Nanobody substitutions against a LytTR family transcriptional regulator

The target was a LytTR family transcriptional regulator from Eubacteriales, or possibly one domain of it. The site combined its C-terminal end with a neighboring helix and strand. All structures and binding effects described here were inferred by computation, not observed.

Target sequence: MKVNIELSNEYIEPEILIRTDKVTDEVKRLVALLDSASKPIIVKKDDGKIIIKPDEIYLLRVEAEGLAIYLESDRYLSKDSLKSFEERLSKNFIRISKQVIINAEKLKRVEAGFSGNLTVFLGNSLKDYVTRNYITDLKNYLGI

Starting nanobody sequence: EVQLVESGGGLVQAGGSLRLSCVASGITVRTARLAWYRQPPGNERDWVATIYPELRLYADSVKGRFTVSRDNAKNTLYLQMNSLEPEDTATYYCWDITNNIWGQGTLVTVSS

Predicted starting complex, target first:
């Protein structure tokens, strides 16, 4: 297998091209390795640990017990920081305050709040406030 | 390559209705972040509405009168405009927010 690196100012993001006549098991393993570079999301539930998929997450919030991760009907705790999640979650996850990240794909409604804040409502009836310093990122995401 | 083509603009009397279409290629309308903007004659583009899988947002000036929707089978975004007023006169654009691609626009003129 040959590996080439081509440098040019026209490649503002790296691209990977696999040239092959068949999708072999070797090719499938390479693709799986590239996909597995992201860390799994492991959370605590009672005495155990579980793995969750990012697209199941509605909201992450720093709370008194630690970082709470809310799904449609469940709440879990993580030892990881909100910043760690912000760095590894997809662009659909938008930080709306110092304490909160939401999954924008779960947004149901957005309302103007008191003193220039916004209130976001998620499909599972959760709501939270977008503070002044974070309003621009949400507006840009929504094309406002 | 992403392309957006608006249609359905025209002349309509105040109080009337019109439906604009934005046919997309190169993206899937079902999951895309899409917006309608309008540019009144001699003015800057103003936000009208945003559609996302579960979310529909509207500018205050059009709430209750305009409805954004999509037809996934036709890969098309719609803007239903009811109770049209002369100040709704503008060129209407659809916008793919993620790729920063605009359509060419369709002119809506509302007469008194």
């Amino acid at each position: 297998m040959k590996v080439n690196i081509e440098l040019s100012n026209e490649y503002i993001e790296p691209e990977i091209l696999i040239r092959t006549d068949k999708v072999t098991d070797e090719v499938k393993r390479l693709v799986a390795l590239l996909d597995s570079a992201s860390k799994p999301i492991i959370v605590k539930k009672d005495d155990g640990k579980i793995i969750i998929k990012p697209d199941e997450i509605y909201l992450l919030r720093v709370e008194a017990e630690g970082l709470a991760i809310y799904l449609e009907s469940d709440r879990y705790l993580s030892k990881d920081s909100l910043k760690s999640f912000e760095e590894r979650l997809s662009k659909n996850f938008i930080r709306i305050s110092k304490q909160v990240i939401i999954n924008a794909e779960k947004l149901k409604r957005v309302e103007a709040g008191f003193s220039g804040n916004l209130t976001v409502f998620l499909g599972n009836s959760l709501k939270d406030y977008v503070t002044r310093n974070y309003i621009t990122d949400l507006k840009n995401y929504l094309g406002i | 390559e992403v392309q957006l083509v608006e249609s359905g603009g025209g002349l309509v009397q105040a109080g009337g209705s019109l439906r604009l279409s934005c046919v997309a290629s190169g993206i899937t309308v079902r999951t895309a972040r899409l917006a309608w903007y309008r540019q009144p004659p001699g003015n800057e583009r103003d936000w009208v509405a945003t559609i996302y899988p579960e979310l529909r947002l509207y500018a205050d000036s059009v709430k209750g009168r305009f409805t954004v929707s999509r037809d996934n089978a036709k890969n098309t975004l719609y803007l239903q405009m009811n109770s049209l007023e002369p100040e709704d006169t503008a060129t209407y654009y659809c916008w793919d927010i993620t790729n920063n691609i605009w359509g060419q626009g369709t002119l809506v003129t509302v007469s008194s």

Residues are numbered sequentially along each chain, not by an antibody scheme. The starting binder met target residues 141 to 144 through all three CDRs and the framework, while CDR2 also reached Asn92 and the stretch from Ala104 to Val110.

The first candidate carried Y52L in CDR2, where Tyr52 had hydrogen-bonded to target Asn92 and Tyr141 and rested against Ala104, Glu105 and Tyr141. Judged against the starting design, Y52L conferred improved predicted binding and was carried forward. Leu52 touched only target Tyr141 and Leu142, and binder Leu57 replaced Leu55 against Leu142. Nonpolar packing may have mattered more here than the hydrogen bonds.

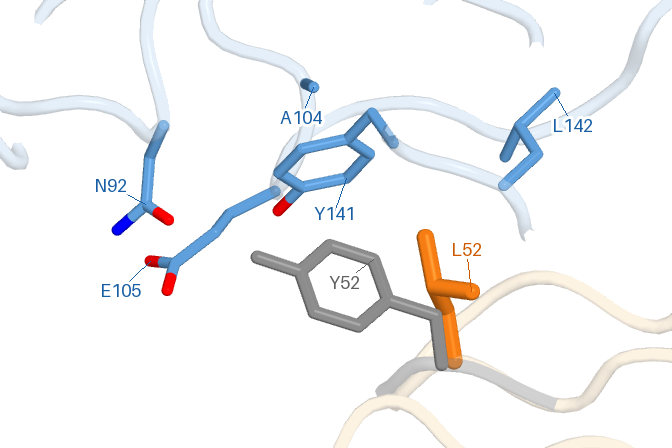
Y52L near target Asn92, Glu105, Tyr141 and Leu142, with the old side chain gray, the new one orange and target residues blue. These views use one predicted model apiece and draw its polar contacts as dashes; the description keeps to bonds found in a majority of the models.

T50D altered CDR2's Thr50, which lay against target Leu142 and hydrogen-bonded to its backbone. Predicted binding was severely impaired, and no reliable pose emerged. A carboxylate probably suited this spot poorly, being costly to bury and unable to donate a hydrogen bond.

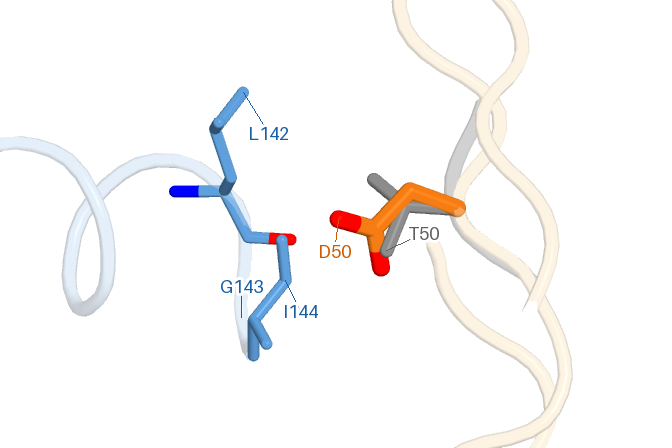
T50D overlaid on the earlier pose, near target Leu142, Gly143 and Ile144.

R33G removed the CDR1 arginine that leaned on target Tyr141 and hydrogen-bonded to its backbone. The substitution gave a computed affinity that was badly compromised. The complex could not be modelled with confidence, plausibly because glycine supplied neither side-chain interaction.

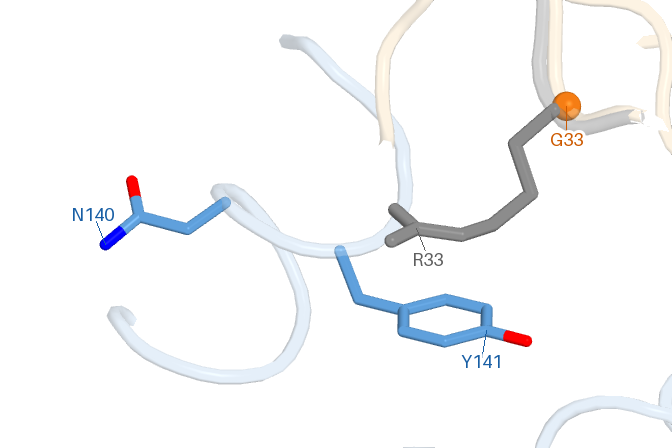
R33G overlaid on the earlier pose, near target Asn140 and Tyr141.

T50N returned to the threonine beside target Leu142. Against the running best, it conferred greatly diminished predicted binding. Asn50 kept the hydrogen bond to the Leu142 backbone but lost the packing, suggesting that threonine's compact, branched shape mattered too.

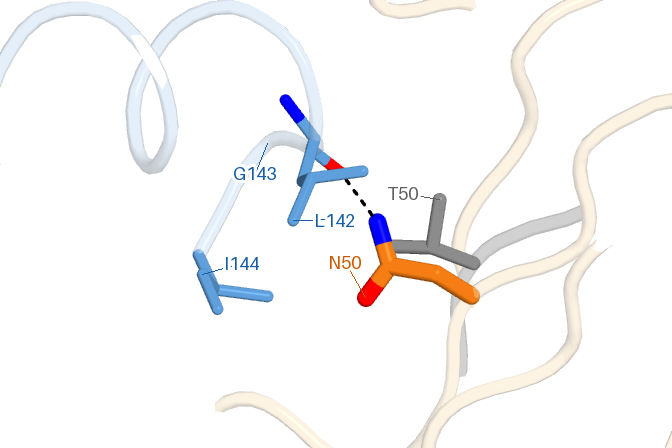
T50N beside target Leu142, Gly143 and Ile144.

L57G stripped away a CDR2 side chain that touched target Val110 and Leu142. Modelled binding was heavily impaired, with no dependable placement of the binder. Glycine likely left this hydrophobic patch uncovered and may have loosened the backbone.

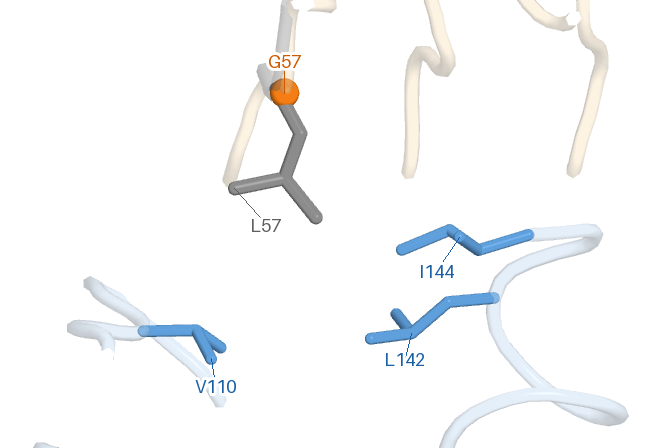
L57G overlaid on the earlier pose, near target Val110, Leu142 and Ile144.

I97E changed the CDR3 isoleucine resting on target Gly143. Introduced into the binder, it gave a sharply compromised predicted affinity. No convincing pose was found, perhaps because a negative charge sat poorly near the target's backbone carbonyls and C-terminus.

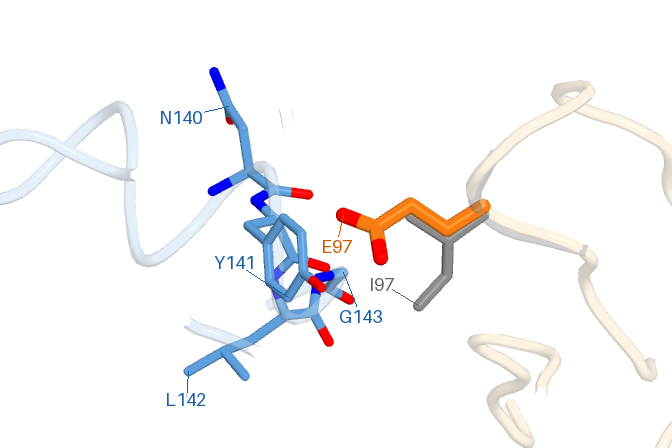
I97E overlaid on the earlier pose, near target residues Asn140 to Gly143.

P53L replaced a CDR2 proline that had no consistent contact with the target. It conferred improved computed binding, and the candidate became the running best. Leu53 reached target Glu105, although binder Leu52 lost touch with Leu142. The added contact, or freedom from proline's backbone constraint, could account for the gain.

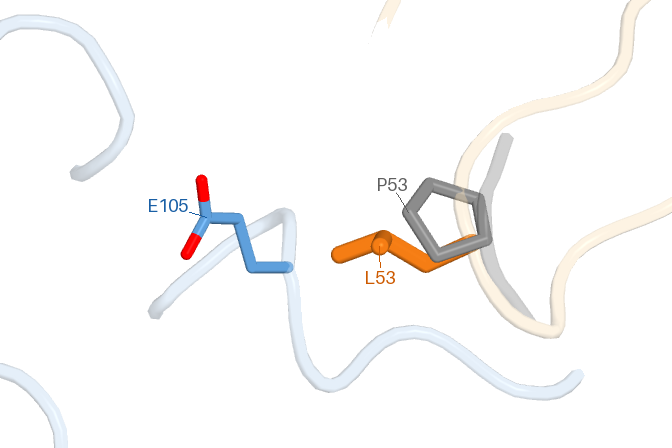
P53L beside target Glu105.

The next candidate combined L52Y and L57V. Binder Leu52 had touched target Tyr141, and Leu57 had covered Val110 and Leu142. Predicted binding improved, and both substitutions were kept along with Leu53. The restored Tyr52 met target Ala104, Glu105 and Tyr141, hydrogen-bonding to the last. Val57 touched only Val110, which binder Leu55 now reached as well. The loop may have settled better as a whole, but neither substitution could be credited alone.

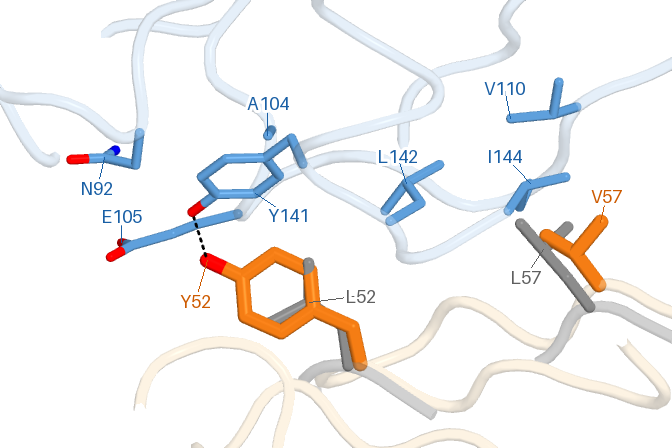
L52Y and L57V near target Ala104, Glu105, Val110, Tyr141 and Leu142.

Y52W and L55D together changed that tyrosine and CDR2's Leu55, which nestled among target Leu107, Arg109, Val110 and Leu142. The pair gave a greatly compromised modelled affinity and no trustworthy pose. Tryptophan may have been too bulky, or aspartate too polar for these largely hydrophobic surroundings; their effects were not separated.

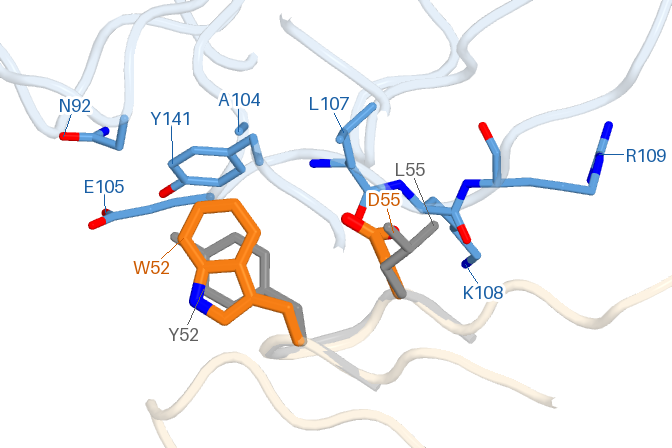
Y52W and L55D overlaid on the earlier pose, near target Glu105, Leu107, Arg109 and Tyr141.

I97K revisited Ile97, which by then touched target Leu142 as well as Gly143. Judged against the running best, it conferred diminished predicted binding. Lys97 stayed on Gly143 and hydrogen-bonded to the target's Asn140 backbone, but lost Leu142. With the glutamate result, this suggested a preference for an uncharged, hydrophobic side chain.

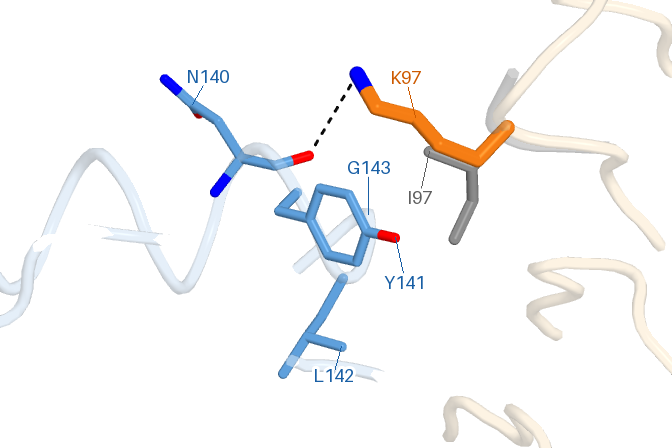
I97K beside target Asn140, Leu142 and Gly143.

R33K offered another positive side chain in place of the arginine against target Tyr141. Computed binding was impaired. Lys33 retained both the packing and the backbone hydrogen bond, yet binder Tyr52, Leu55 and Ile97 lost their respective contacts with target Ala104, Val110 and Leu142. Arginine's longer reach and flat guanidinium group may have seated the binder more snugly.

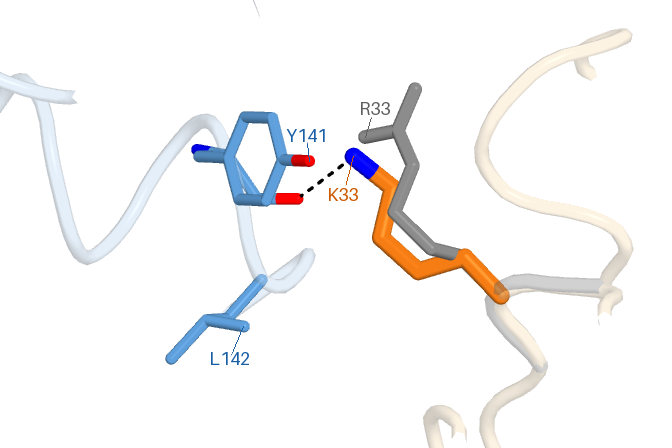
R33K near target Tyr141 and Leu142, with the old binder overlaid on the new pose.

Y52E and E54W replaced the tyrosine against target Ala104, Glu105 and Tyr141, and a CDR2 glutamate that now only grazed Leu107 and Lys108. Together they gave a severely compromised predicted affinity. The binder moved to a different pose, where Glu52 formed a salt bridge with target Arg61, touched Leu126 and hydrogen-bonded to the Lys127 backbone, while Trp54 met Ser125. Placing an acid near target Glu105 may have disfavored the original site, though either substitution could have been responsible.

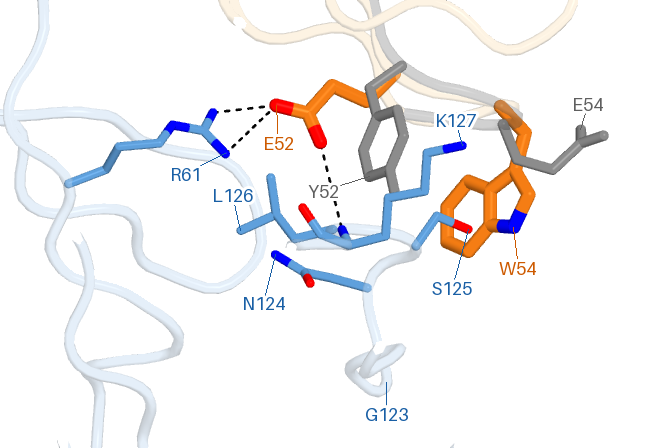
Y52E and E54W near target Arg61, Ser125, Leu126 and Lys127, with the old binder overlaid on the new pose.

Another candidate paired R33K with L55A, changing the arginine on target Tyr141 and the leucine among Leu107, Arg109, Val110 and Leu142. It conferred diminished modelled binding relative to the running best. Lys33 again held Tyr141, but Ala55 kept only Leu107, adding a backbone hydrogen bond to it. Binder Arg56 gained a backbone hydrogen bond to target Lys108, and Tyr52 switched its hydrogen bond from Tyr141 to Glu105. Packing of Tyr52 on Ala104 and Ile97 on Leu142 also disappeared. Since R33K alone had already lowered predicted binding, alanine's share was unclear.

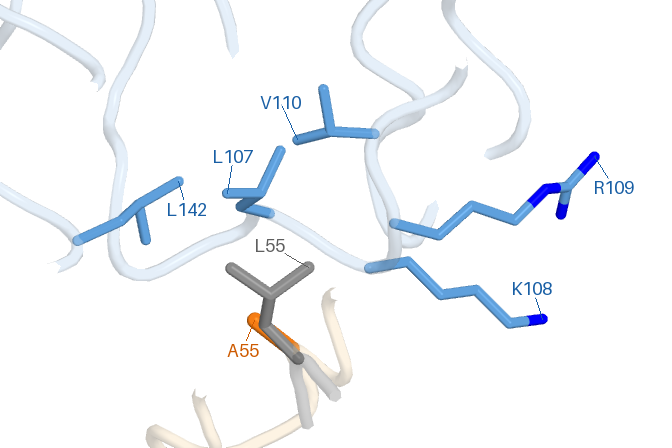
L55A beside target Leu107, Lys108, Arg109, Val110 and Leu142.

R56K exchanged a CDR2 arginine that just brushed target Lys108. Predicted binding was essentially preserved, and the running best stood. Lys56 made no lasting target contact, consistent with a peripheral position.

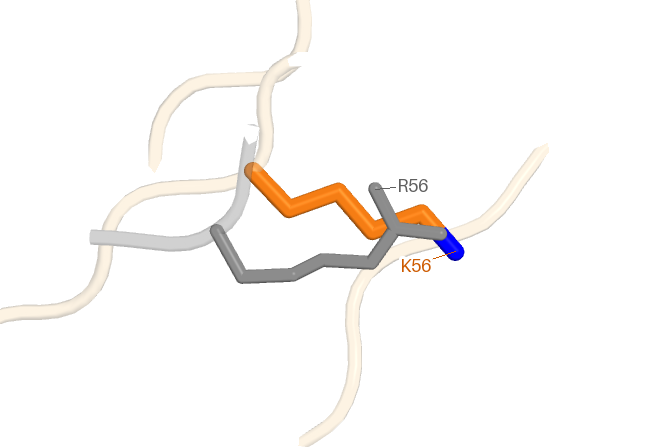
R56K, with no target residue close enough to be drawn.

R33Q put a neutral amide in place of the arginine contacting target Tyr141. It gave a computed affinity that was heavily compromised. The binder adopted another pose, with Gln33 lying against target Ile51 and hydrogen-bonding to its backbone. Since lysine had held the site while glycine and glutamine had not, a long, positive side chain seemed important.

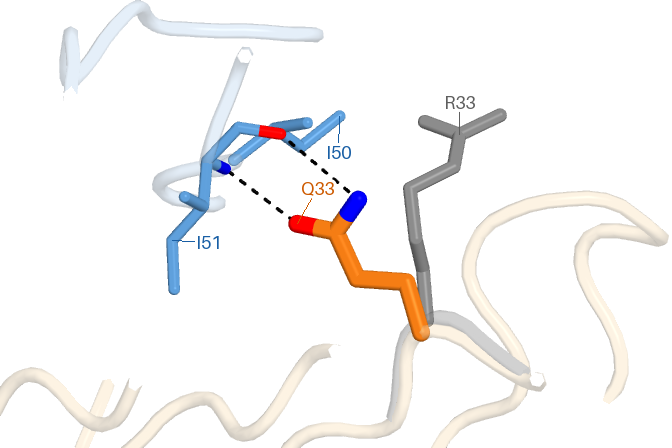
R33Q near target Ile50 and Ile51, with the old binder overlaid on the new pose.

L55F enlarged the leucine surrounded by target Leu107, Arg109, Val110 and Leu142. Judged against the running best, it conferred diminished predicted binding. Phe55 kept all these neighbors and added Lys108, so the contacts did not explain the decline. A rigid ring may simply have fitted less well.

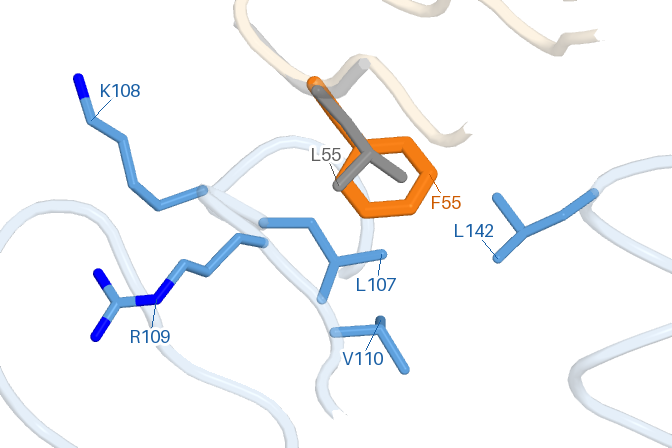
L55F beside target Leu107, Lys108, Arg109, Val110 and Leu142.

Y52F removed the hydroxyl from the tyrosine that touched target Ala104, Glu105 and Tyr141 and hydrogen-bonded to Tyr141. Modelled binding was about the same, and the substitution was not adopted. Phe52 kept the packing without the hydrogen bond, implying that the hydroxyl contributed little.

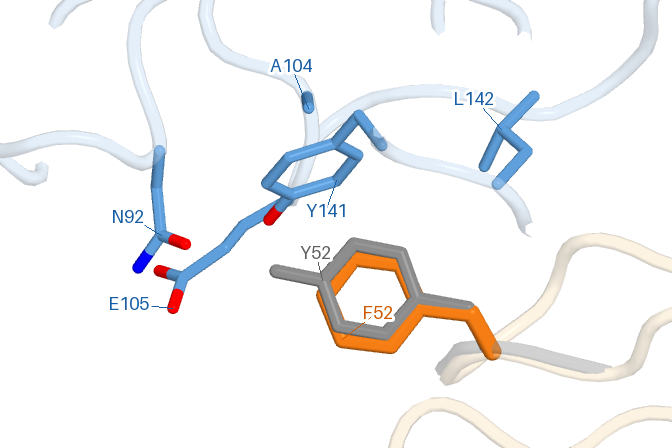
Y52F beside target Asn92, Ala104, Glu105, Tyr141 and Leu142.

The best design overall differed from the start by P53L and L57V, position 52 having returned to tyrosine. Its interface was modelled with confidence, and its predicted binding was far better than the starting nanobody's.

Final nanobody sequence: EVQLVESGGGLVQAGGSLRLSCVASGITVRTARLAWYRQPPGNERDWVATIYLELRVYADSVKGRFTVSRDNAKNTLYLQMNSLEPEDTATYYCWDITNNIWGQGTLVTVSS

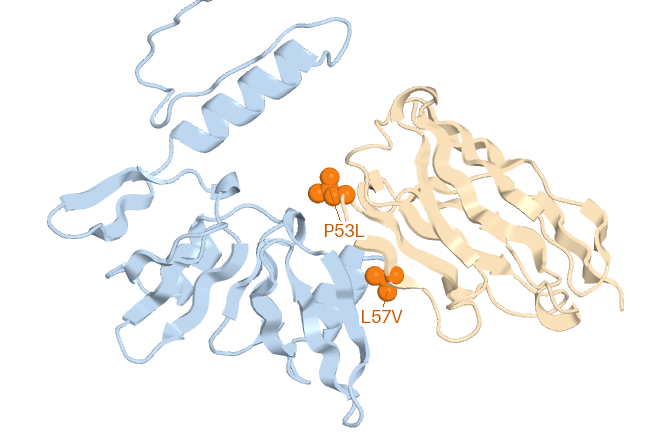
The final complex, with the target pale blue, the binder pale orange and side chains that differ from the start as orange spheres.

For this target, the predictions favored a close grip on the C-terminal residues. Binder position 33 was best served by arginine against target Tyr141, position 50 by threonine against Leu142, and position 97 by isoleucine over Leu142 and Gly143. Binder Tyr37 and Trp95 met target Gly143, and Trp47 met Ile144, but these were never varied.

Along the neighboring helix and strand, the predictions favored mostly nonpolar CDR2 side chains: tyrosine or phenylalanine at 52, where leucine also served in an earlier background, leucine at 53 and 55, and valine or leucine at 57. Position 56 accepted either arginine or lysine. They disfavored replacing Arg33 or Thr50, a charge at 97, phenylalanine at 55 and glycine at 57. Every candidate that introduced an acidic residue was predicted to bind far worse, although those at 52 and 55 came with a second substitution.